User: A phenylalanine on a loop beside helices marks the site of interest on my target, a carrier domain-containing protein from Actinomycetes.

Target: MSENDRVLVDALTDLVRRTAYQICGEQPGVPQPEQLSDLDSFSVVQVLLELEKSTELMLLEELGSFRGSTFEELAENIVEIARDRNATPELAGRVRDLASSDQAPSA

Starting nanobody: QVQLVESGGRLVQTGGSLRLSCAASGDTSDIDLMGWFRQAPGKEREFVAAIFWRSGITYYADSVAGRFTISRDNAKNTVALQMNSLKPEDTAIYYCAAMEYFGAGGFNIYWGQGTQVTVSS

The predicted pose of the binder on its target:
């Protein structure tokens, strides 16, 4: 658990949360989730598909088994997938670019 | 542990029809969602259709809505995909998927080996 991995996990957690909000917000009558386990199976699949586009990782294929309930736990698994593919620099760059476009800079 | 076996993929003409089938075996008691995905050569795997196992509620990708129908037979643990008005862009390996979803959080996703569908002009 390097310092760089902690920063990446935190940024990716925000991306995961925002993606879950988007997917649920597009569905009539589906409440905003507090955590990943609040989503139904279809919403989880749609979140993973959207995250595949954002991260360019094959998440549906690589997340054969997941044990967790929070956005952070999913983000940790995505970072592991990126590490196994030697793709953490690319993931960090994409997540940083997405976070910058959606957030007002503090400094 | 769940095993999925697809069948029914073959060569068909544009405008034709084809029915894919997927049989689930093993410990299927916790399956919540079953569906179909497809992957054309050099492209990302994409969602095609899904069905909630108990409620029967269905979902379709925009690209197949109105042409494809997903259905289930709970007694036989099978799901089928009826594909009508086929187009060359429907050419892909079609994968059956099943998802177990646990109340305390977490999930398992199982994949079949795939069945090739080829739509010729």
């Amino acid at each position: 658990m390097s310092e760089n991995d902690r920063v990446l996990v935190d940024a990716l957690t925000d991306l995961v949360r925002r993606t879950a909000y988007q997917i649920c917000g597009e569905q009539p009558g589906v409440p905003q989730p507090e955590q990943l386990s609040d989503l139904d199976s279809f919403s989880v699949v749609q979140v993973l598909l959207e995250l595949e586009k954002s991260t360019e990782l094959m998440l549906l294929e690589e997340l054969g088994s997941f044990r967790g309930s929070t956005f952070e736990e999913l983000a940790e698994n995505i970072v592991e997938i990126a590490r196994d593919r030697n793709a953490t620099p690319e993931l960090a760059g994409r997540v940083r670019d997405l976070a910058s476009s959606d957030q007002a800079p503090s400094a | 542990q769940v095993q999925l076996v697809e069948s029914g993929g073959r060569l068909v003409q544009t405008g034709g029809s084809l029915r894919l089938s997927c049989a689930a075996s093993g410990d299927t008691s916790d399956i919540d969602l079953m569906g179909w995905f497809r992957q054309a050569p050099g492209k990302e795997r994409e969602f095609v259709a899904a069905i909630f196992w108990r409620s029967g509620i269905t979902y379709y990708a925009d690209s197949v809505a109105g042409r494809f129908t997903i259905s289930r037979d709970n007694a036989k643990n099978t799901v089928a995909l009826q594909m009508n008005s086929l187009k060359p862009e429907d050419t892909a390996i079609y994968y059956c998927a099943a998802m177990e979803y646990f109340g305390a959080g977490g999930f398992n996703i199982y994949w079949g080996q795939g069945t090739q569908v080829t739509v010729s002009s």

Numbering runs sequentially along each chain. Does Phe107 to Leu, in CDR3, make this a better binder?

Model: No, it is predicted to be a worse one. All structures and binding effects here are computed estimates that only experiments could confirm. Leucine keeps the position hydrophobic but gives up the aromatic ring. Neither design is placed reliably on the target, so contacts cannot explain the decline.

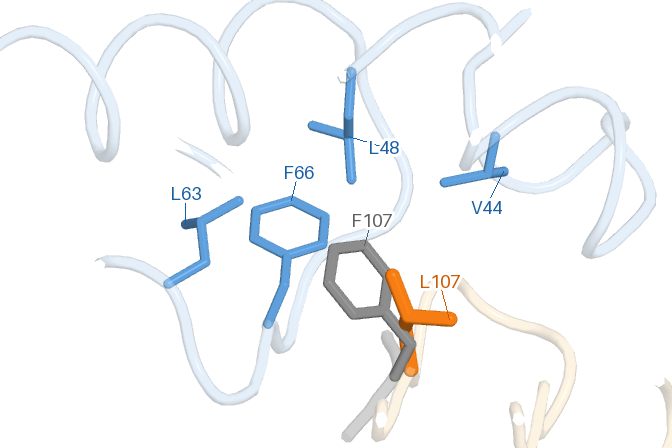
Phe107 to Leu, with the old side chain gray, the new one orange, and target Val44, Leu48, Leu63 and Phe66 blue. In every panel, a dashed line is a polar contact in that particular model; the discussion ignores those that don't recur across predictions.

User: Would one anticipate weaker predicted binding from Tyr59 to Lys in CDR2, with Phe102 to His, Gly105 to Leu and Gly106 to Lys in CDR3?

Model: Yes, weaker binding is predicted. The variant adds positive charge and removes flexible glycines, but without a dependable complex the cause stays open.

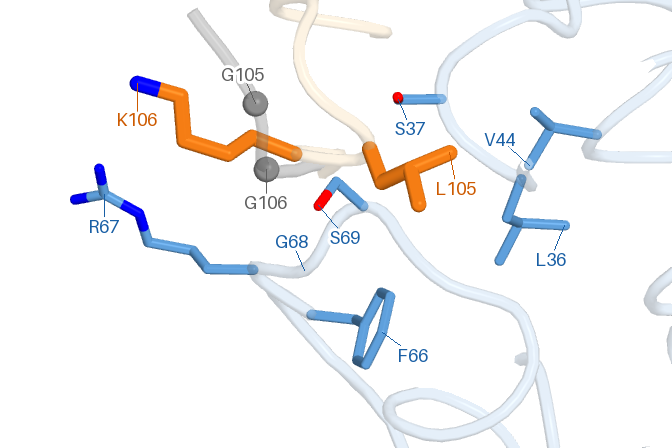
Gly105 to Leu and Gly106 to Lys, superimposed near target Leu36, Ser37 and Gly68.

User: Does Asp32 to Gln, in CDR1, push computed affinity up or down?

Model: Down, by prediction. A short acid becomes a longer, neutral amide, and there is still no trustworthy interface to interpret.

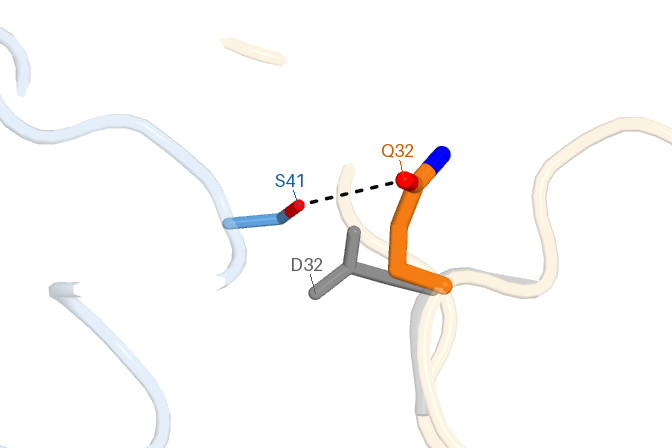
Asp32 to Gln, superimposed beside target Ser41.

User: Is Tyr101 to Leu, in CDR3, likely to hurt the interaction?

Model: Yes, it is expected to hurt. Trading the phenol ring for a smaller aliphatic group leaves the binder's placement uncertain. The starting design remains the current lead.

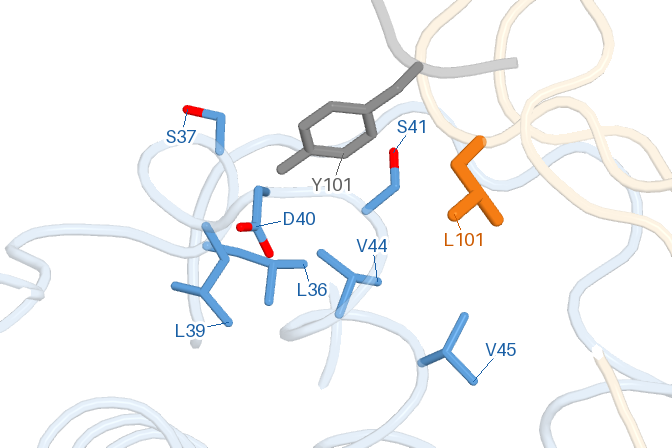
Tyr101 to Leu near target Leu36, Ser41 and Val44.

User: Does combining Phe52 to Thr in CDR2 with Tyr101 to Val, Phe107 to Leu and Asn108 to Glu in CDR3 make a better binder?

Model: Yes, a far better one in the predictions, and all four substitutions enter the current lead. A defined interface now appears. Binder Glu108 forms a salt bridge with target Arg67 and hydrogen-bonds to and rests against target Ser65. Binder Leu107 lies against target Phe66, their backbones hydrogen-bonded. Binder Val101 meets target Ser41, which Thr52 only grazes. No single substitution can take the credit, and Leu107 alone is unfavorable in the starting design.

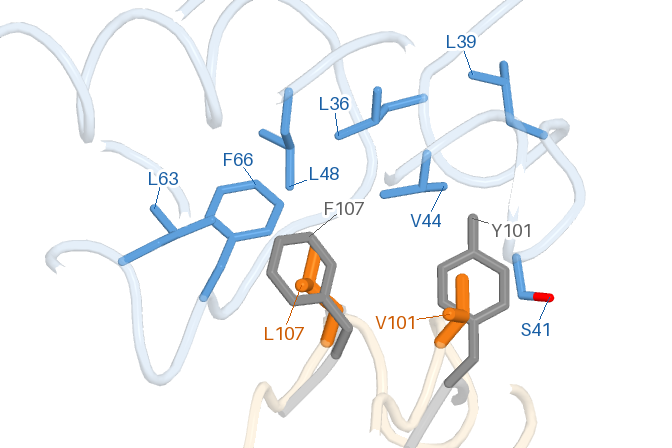
Phe107 to Leu and Tyr101 to Val, with target Ser41, Val44, Leu48 and Phe66.

User: Is the Thr52 to Lys variant expected to bind less well than the current lead?

Model: No, better binding is predicted. Where threonine merely brushes target Ser41, lysine forms a salt bridge with target Asp40. Its reach and positive charge probably suit that acidic loop residue, and Lys52 carries forward.

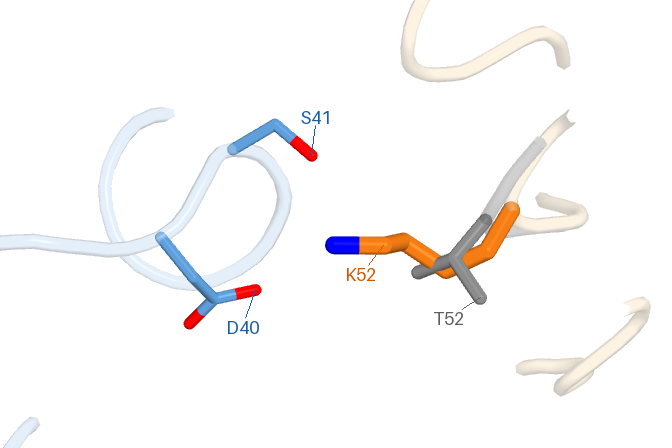
Thr52 to Lys beside target Asp40 and Ser41.

User: Which way does predicted affinity move with Gly105 to Tyr, Gly106 to Arg, Glu108 to Trp and Ile109 to Tyr?

Model: Sharply down, as modelled. In the current lead, this CDR3 stretch follows a target loop, with binder Gly106 and Ile109 making backbone hydrogen bonds to target Gly68 and Gly64, respectively. The variant has no reliable placement. Bulky side chains may disrupt that pairing, and tryptophan cannot replace the salt bridge to target Arg67.

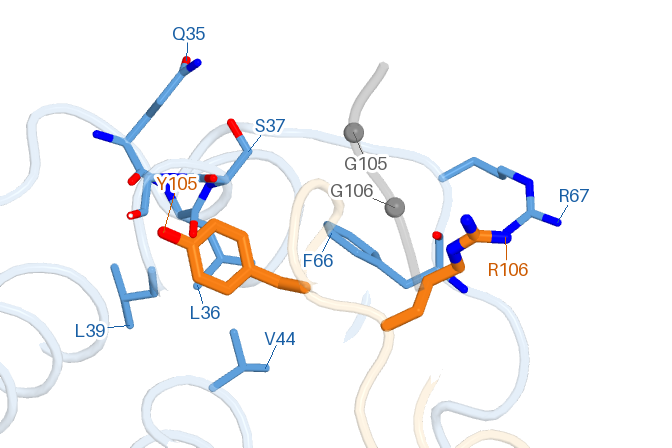
Gly105 to Tyr and Gly106 to Arg, overlaid near target Leu36, Ser37, Phe66 and Arg67.

User: Is Leu107 to Gln likely to harm the interaction?

Model: Yes, severe harm is predicted. Leucine sits against target Phe66, with backbone hydrogen bonds to it and Arg67, whereas glutamine yields no convincing complex. Glutamine offers the same backbone groups, so the likelier problem is a polar side chain in hydrophobic surroundings.

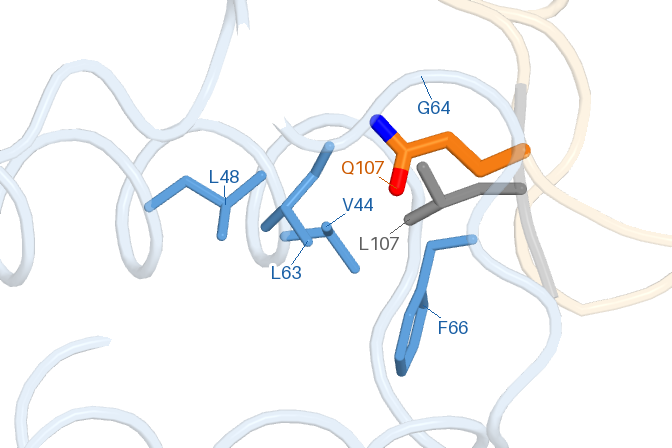
Leu107 to Gln among target Val44, Leu48, Leu63 and Phe66.

User: Do Leu33 to Phe, Tyr59 to Trp, Glu108 to Asp and Ile109 to Tyr together improve the binder?

Model: No, it is predicted to be far worse, and its position becomes uncertain. In the current lead, Leu33 in CDR1 and Tyr59 both touch target Phe42. Larger rings might crowd the interface, and the shorter aspartate might reach target Arg67 poorly, but these effects cannot be separated.

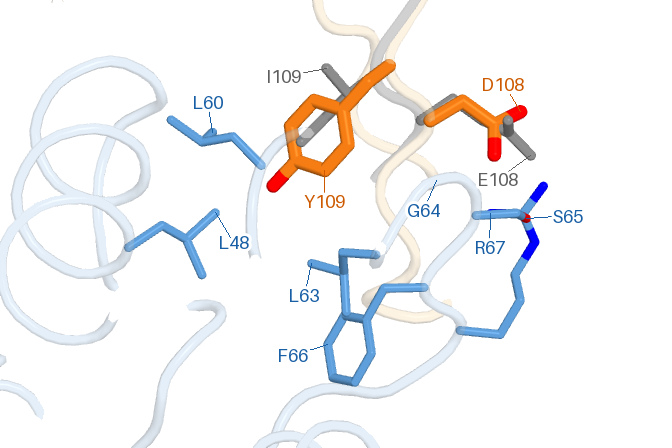
Ile109 to Tyr and Glu108 to Asp, overlaid near target Leu60, Gly64, Ser65 and Arg67.

User: Is weaker binding predicted for Tyr59 to Phe alone?

Model: Yes, much weaker binding is expected. Tyrosine leans on target Phe42, and removing just its hydroxyl leaves no well-defined complex. No hydrogen bond from that hydroxyl to the target is evident, so the contacts do not explain the loss.

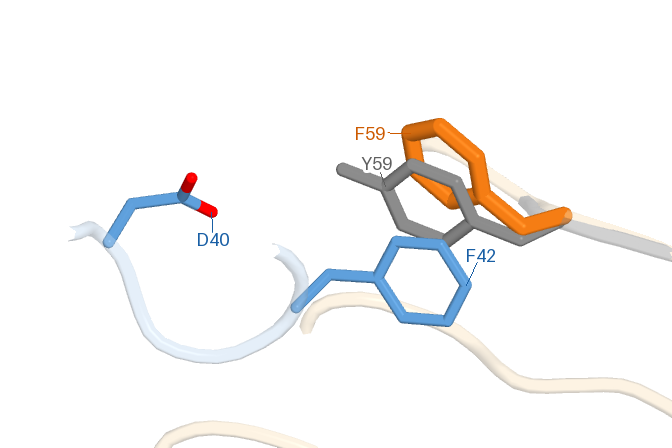
Tyr59 to Phe, overlaid beside target Asp40 and Phe42.

User: Does Asp32 to Ile raise or lower modelled affinity?

Model: It lowers predicted affinity greatly. Aspartate touches and hydrogen-bonds to Ser41 on a target helix, while the variant finds no dependable position. Isoleucine's side chain cannot accept that bond, which plausibly contributes.

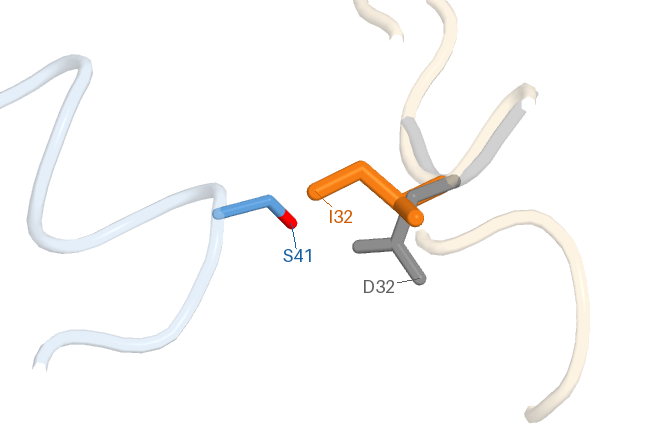
Asp32 to Ile, overlaid beside target Ser41.

User: Is Ile109 to Ala likely to hurt?

Model: Yes, badly, according to the prediction. The backbone hydrogen bond to target Gly64 disappears, and alanine only skims that residue and target Leu60. Binder Met99 also loses contact with target Ser41. Isoleucine's bulk may help hold the CDR3 backbone where it can pair.

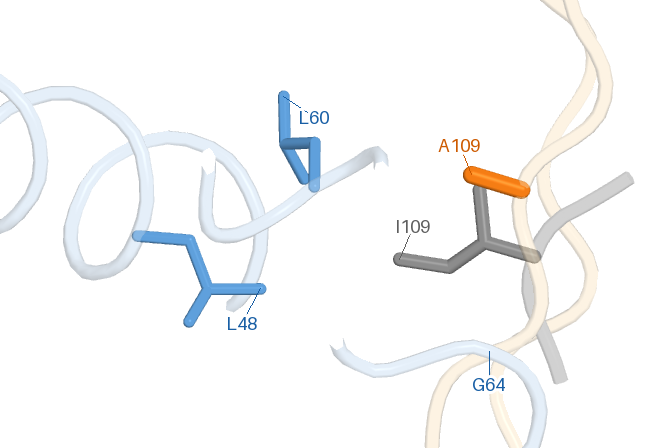
Ile109 to Ala near target Leu48, Leu60 and Gly64.

User: Do Tyr59 to Ile, Met99 to Phe, Phe102 to Asp and Glu108 to Thr make a better binder?

Model: No, a far worse one, as computed. Binder Ile59 keeps target Phe42 and adds Gln46, while Phe99 in CDR3 keeps target Val45 and trades Ser41 for Leu60. The salt bridge to target Arg67 passes from binder position 108 to Asp102, and Thr108 touches target Ser65 without the hydrogen bond.

Elsewhere, despite some new packing, binder Phe47 and Ala50 leave target Phe42, and binder Gly106 loses its backbone bond to target Gly68. Those losses may outweigh the gains.

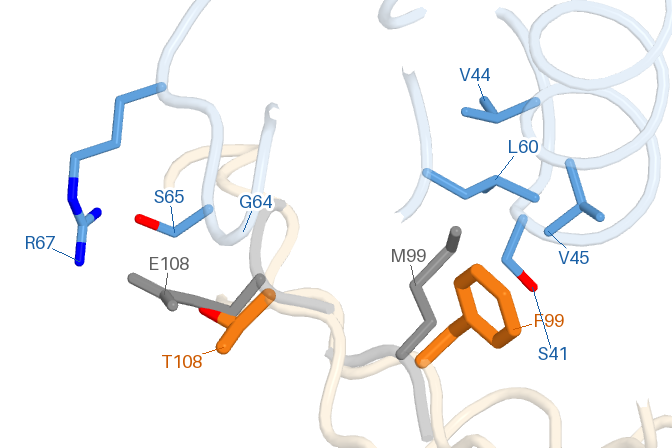
Glu108 to Thr and Met99 to Phe, with target Val45, Leu60, Ser65 and Arg67.

User: Would one anticipate poorer modelled binding with Leu33 to Lys, Lys52 to Asn, Gly106 to Asn and Ile109 to His?

Model: Yes, far poorer binding is predicted, with no credible arrangement of the complex. The variant removes the charge that pairs with target Asp40, puts a charge where leucine meets target Phe42, and alters both ends of the CDR3 backbone pairing. Any of these could contribute.

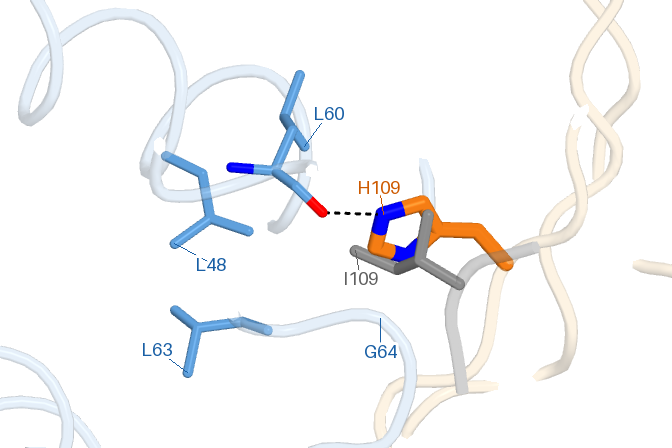
Ile109 to His near target Leu48, Leu60, Leu63 and Gly64.

User: Does Leu107 to Trp push computed affinity up or down?

Model: Up by a large predicted margin, and Trp107 joins the current lead. Leucine's packing is limited to target Phe66, whereas tryptophan also reaches Leu36, Val44, Leu48 and Leu74 on the target's helices. It keeps the backbone bonds to target Phe66 and Arg67 and adds a hydrogen bond to the backbone of target Leu63. Binder Met99 also gains contact with target Val44.

The indole seems to fill a hydrophobic pocket while satisfying its own NH group. A preference for large, nonpolar rings would also fit phenylalanine outperforming leucine in the starting design, and leucine outperforming glutamine later.

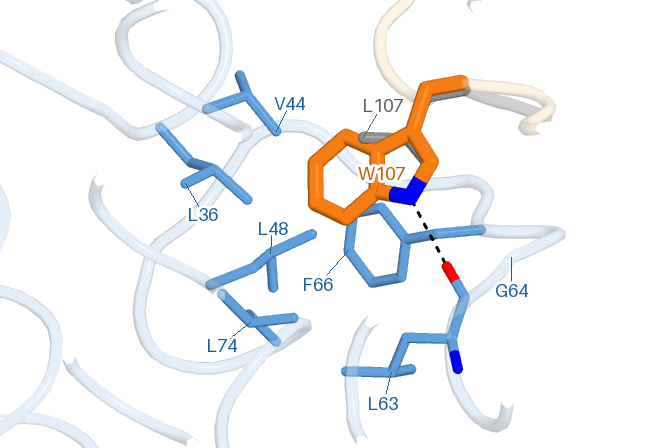
Leu107 to Trp among target Leu36, Val44, Leu48, Leu63, Phe66 and Leu74.

User: Is Leu33 to Val likely to weaken the interaction?

Model: Yes, it is predicted to. Valine keeps contact with target Ser41 and Phe42 and adds Val45, and other binder residues pick up some packing. However, target Ser41 loses its hydrogen bond with binder Asp32 and its contact with Met99, while binder Phe47 shifts from target Phe42 to Leu49. The shorter, beta-branched side chain may seat this face less favorably.

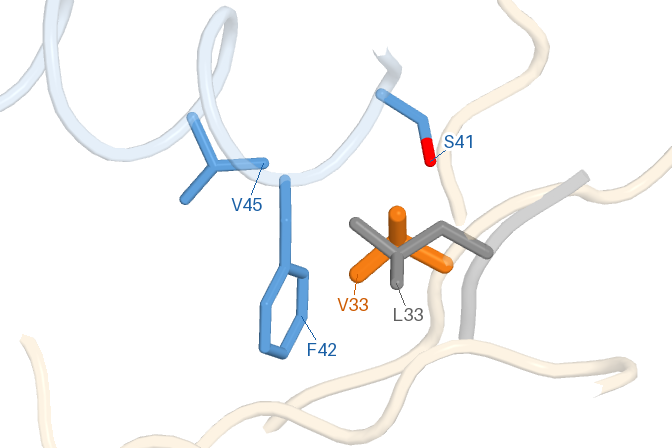
Leu33 to Val beside target Ser41, Phe42 and Val45.

User: Does Ala50 to Leu, in CDR2, make a better binder?

Model: No, predicted binding is about the same, so the current lead keeps alanine. Leucine retains target Phe42 and reaches Val45, and binder Phe47 gains target Leu49. Meanwhile, binder Leu33 loses target Phe42 and binder Phe37 loses target Leu49. The changes appear to cancel.

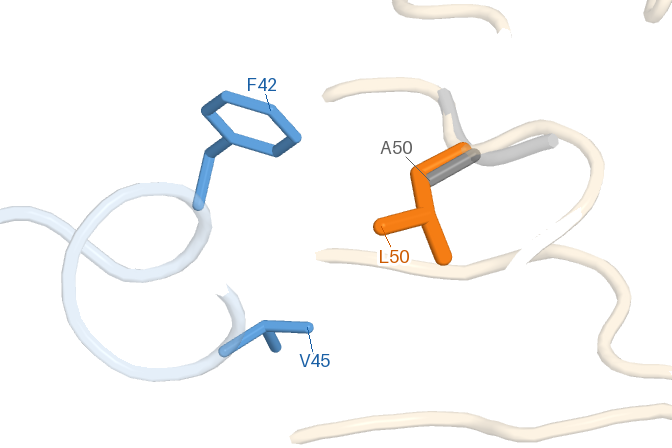
Ala50 to Leu beside target Phe42 and Val45.

User: Which design is best overall, and what does this target want from a binder?

Model: The best carries Phe52 to Lys, Tyr101 to Val, Phe107 to Trp and Asn108 to Glu. It is predicted to bind far better than the start, with a confidently modelled interface.

Final sequence: QVQLVESGGRLVQTGGSLRLSCAASGDTSDIDLMGWFRQAPGKEREFVAAIKWRSGITYYADSVAGRFTISRDNAKNTVALQMNSLKPEDTAIYYCAAMEVFGAGGWEIYWGQGTQVTVSS

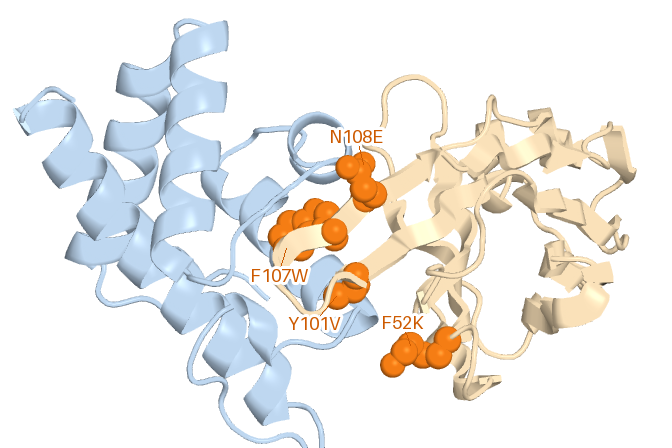
The whole final complex, with the target pale blue, the binder pale orange and side chains that differ from the start as orange spheres.

The predictions favor tryptophan at binder position 107, in the hydrophobic pocket by target Phe66, with binder Gly106, Trp107 and Ile109 pairing their backbones along the target loop. They also favor long, complementary charges, with binder Lys52 facing target Asp40 and binder Glu108 facing target Arg67, although Glu108 is never changed alone. In the binder's unchanged framework, Arg45 forms salt bridges with target Glu52 and Glu61, and Phe37 covers target Leu49 and Leu60.

Around target Ser41, the favored design offers a hydrogen-bond acceptor at Asp32 and nonpolar packing from Met99 and Val101. It surrounds target Phe42 with Leu33, Phe47, Ala50 and Tyr59, and tolerates leucine at 50. The predictions argue against glutamine at 107, isoleucine at 32, shortening Leu33 or Ile109, and removing the Tyr59 hydroxyl. They also disfavor larger replacements for Gly105 and Gly106, though that evidence comes only from combined substitutions.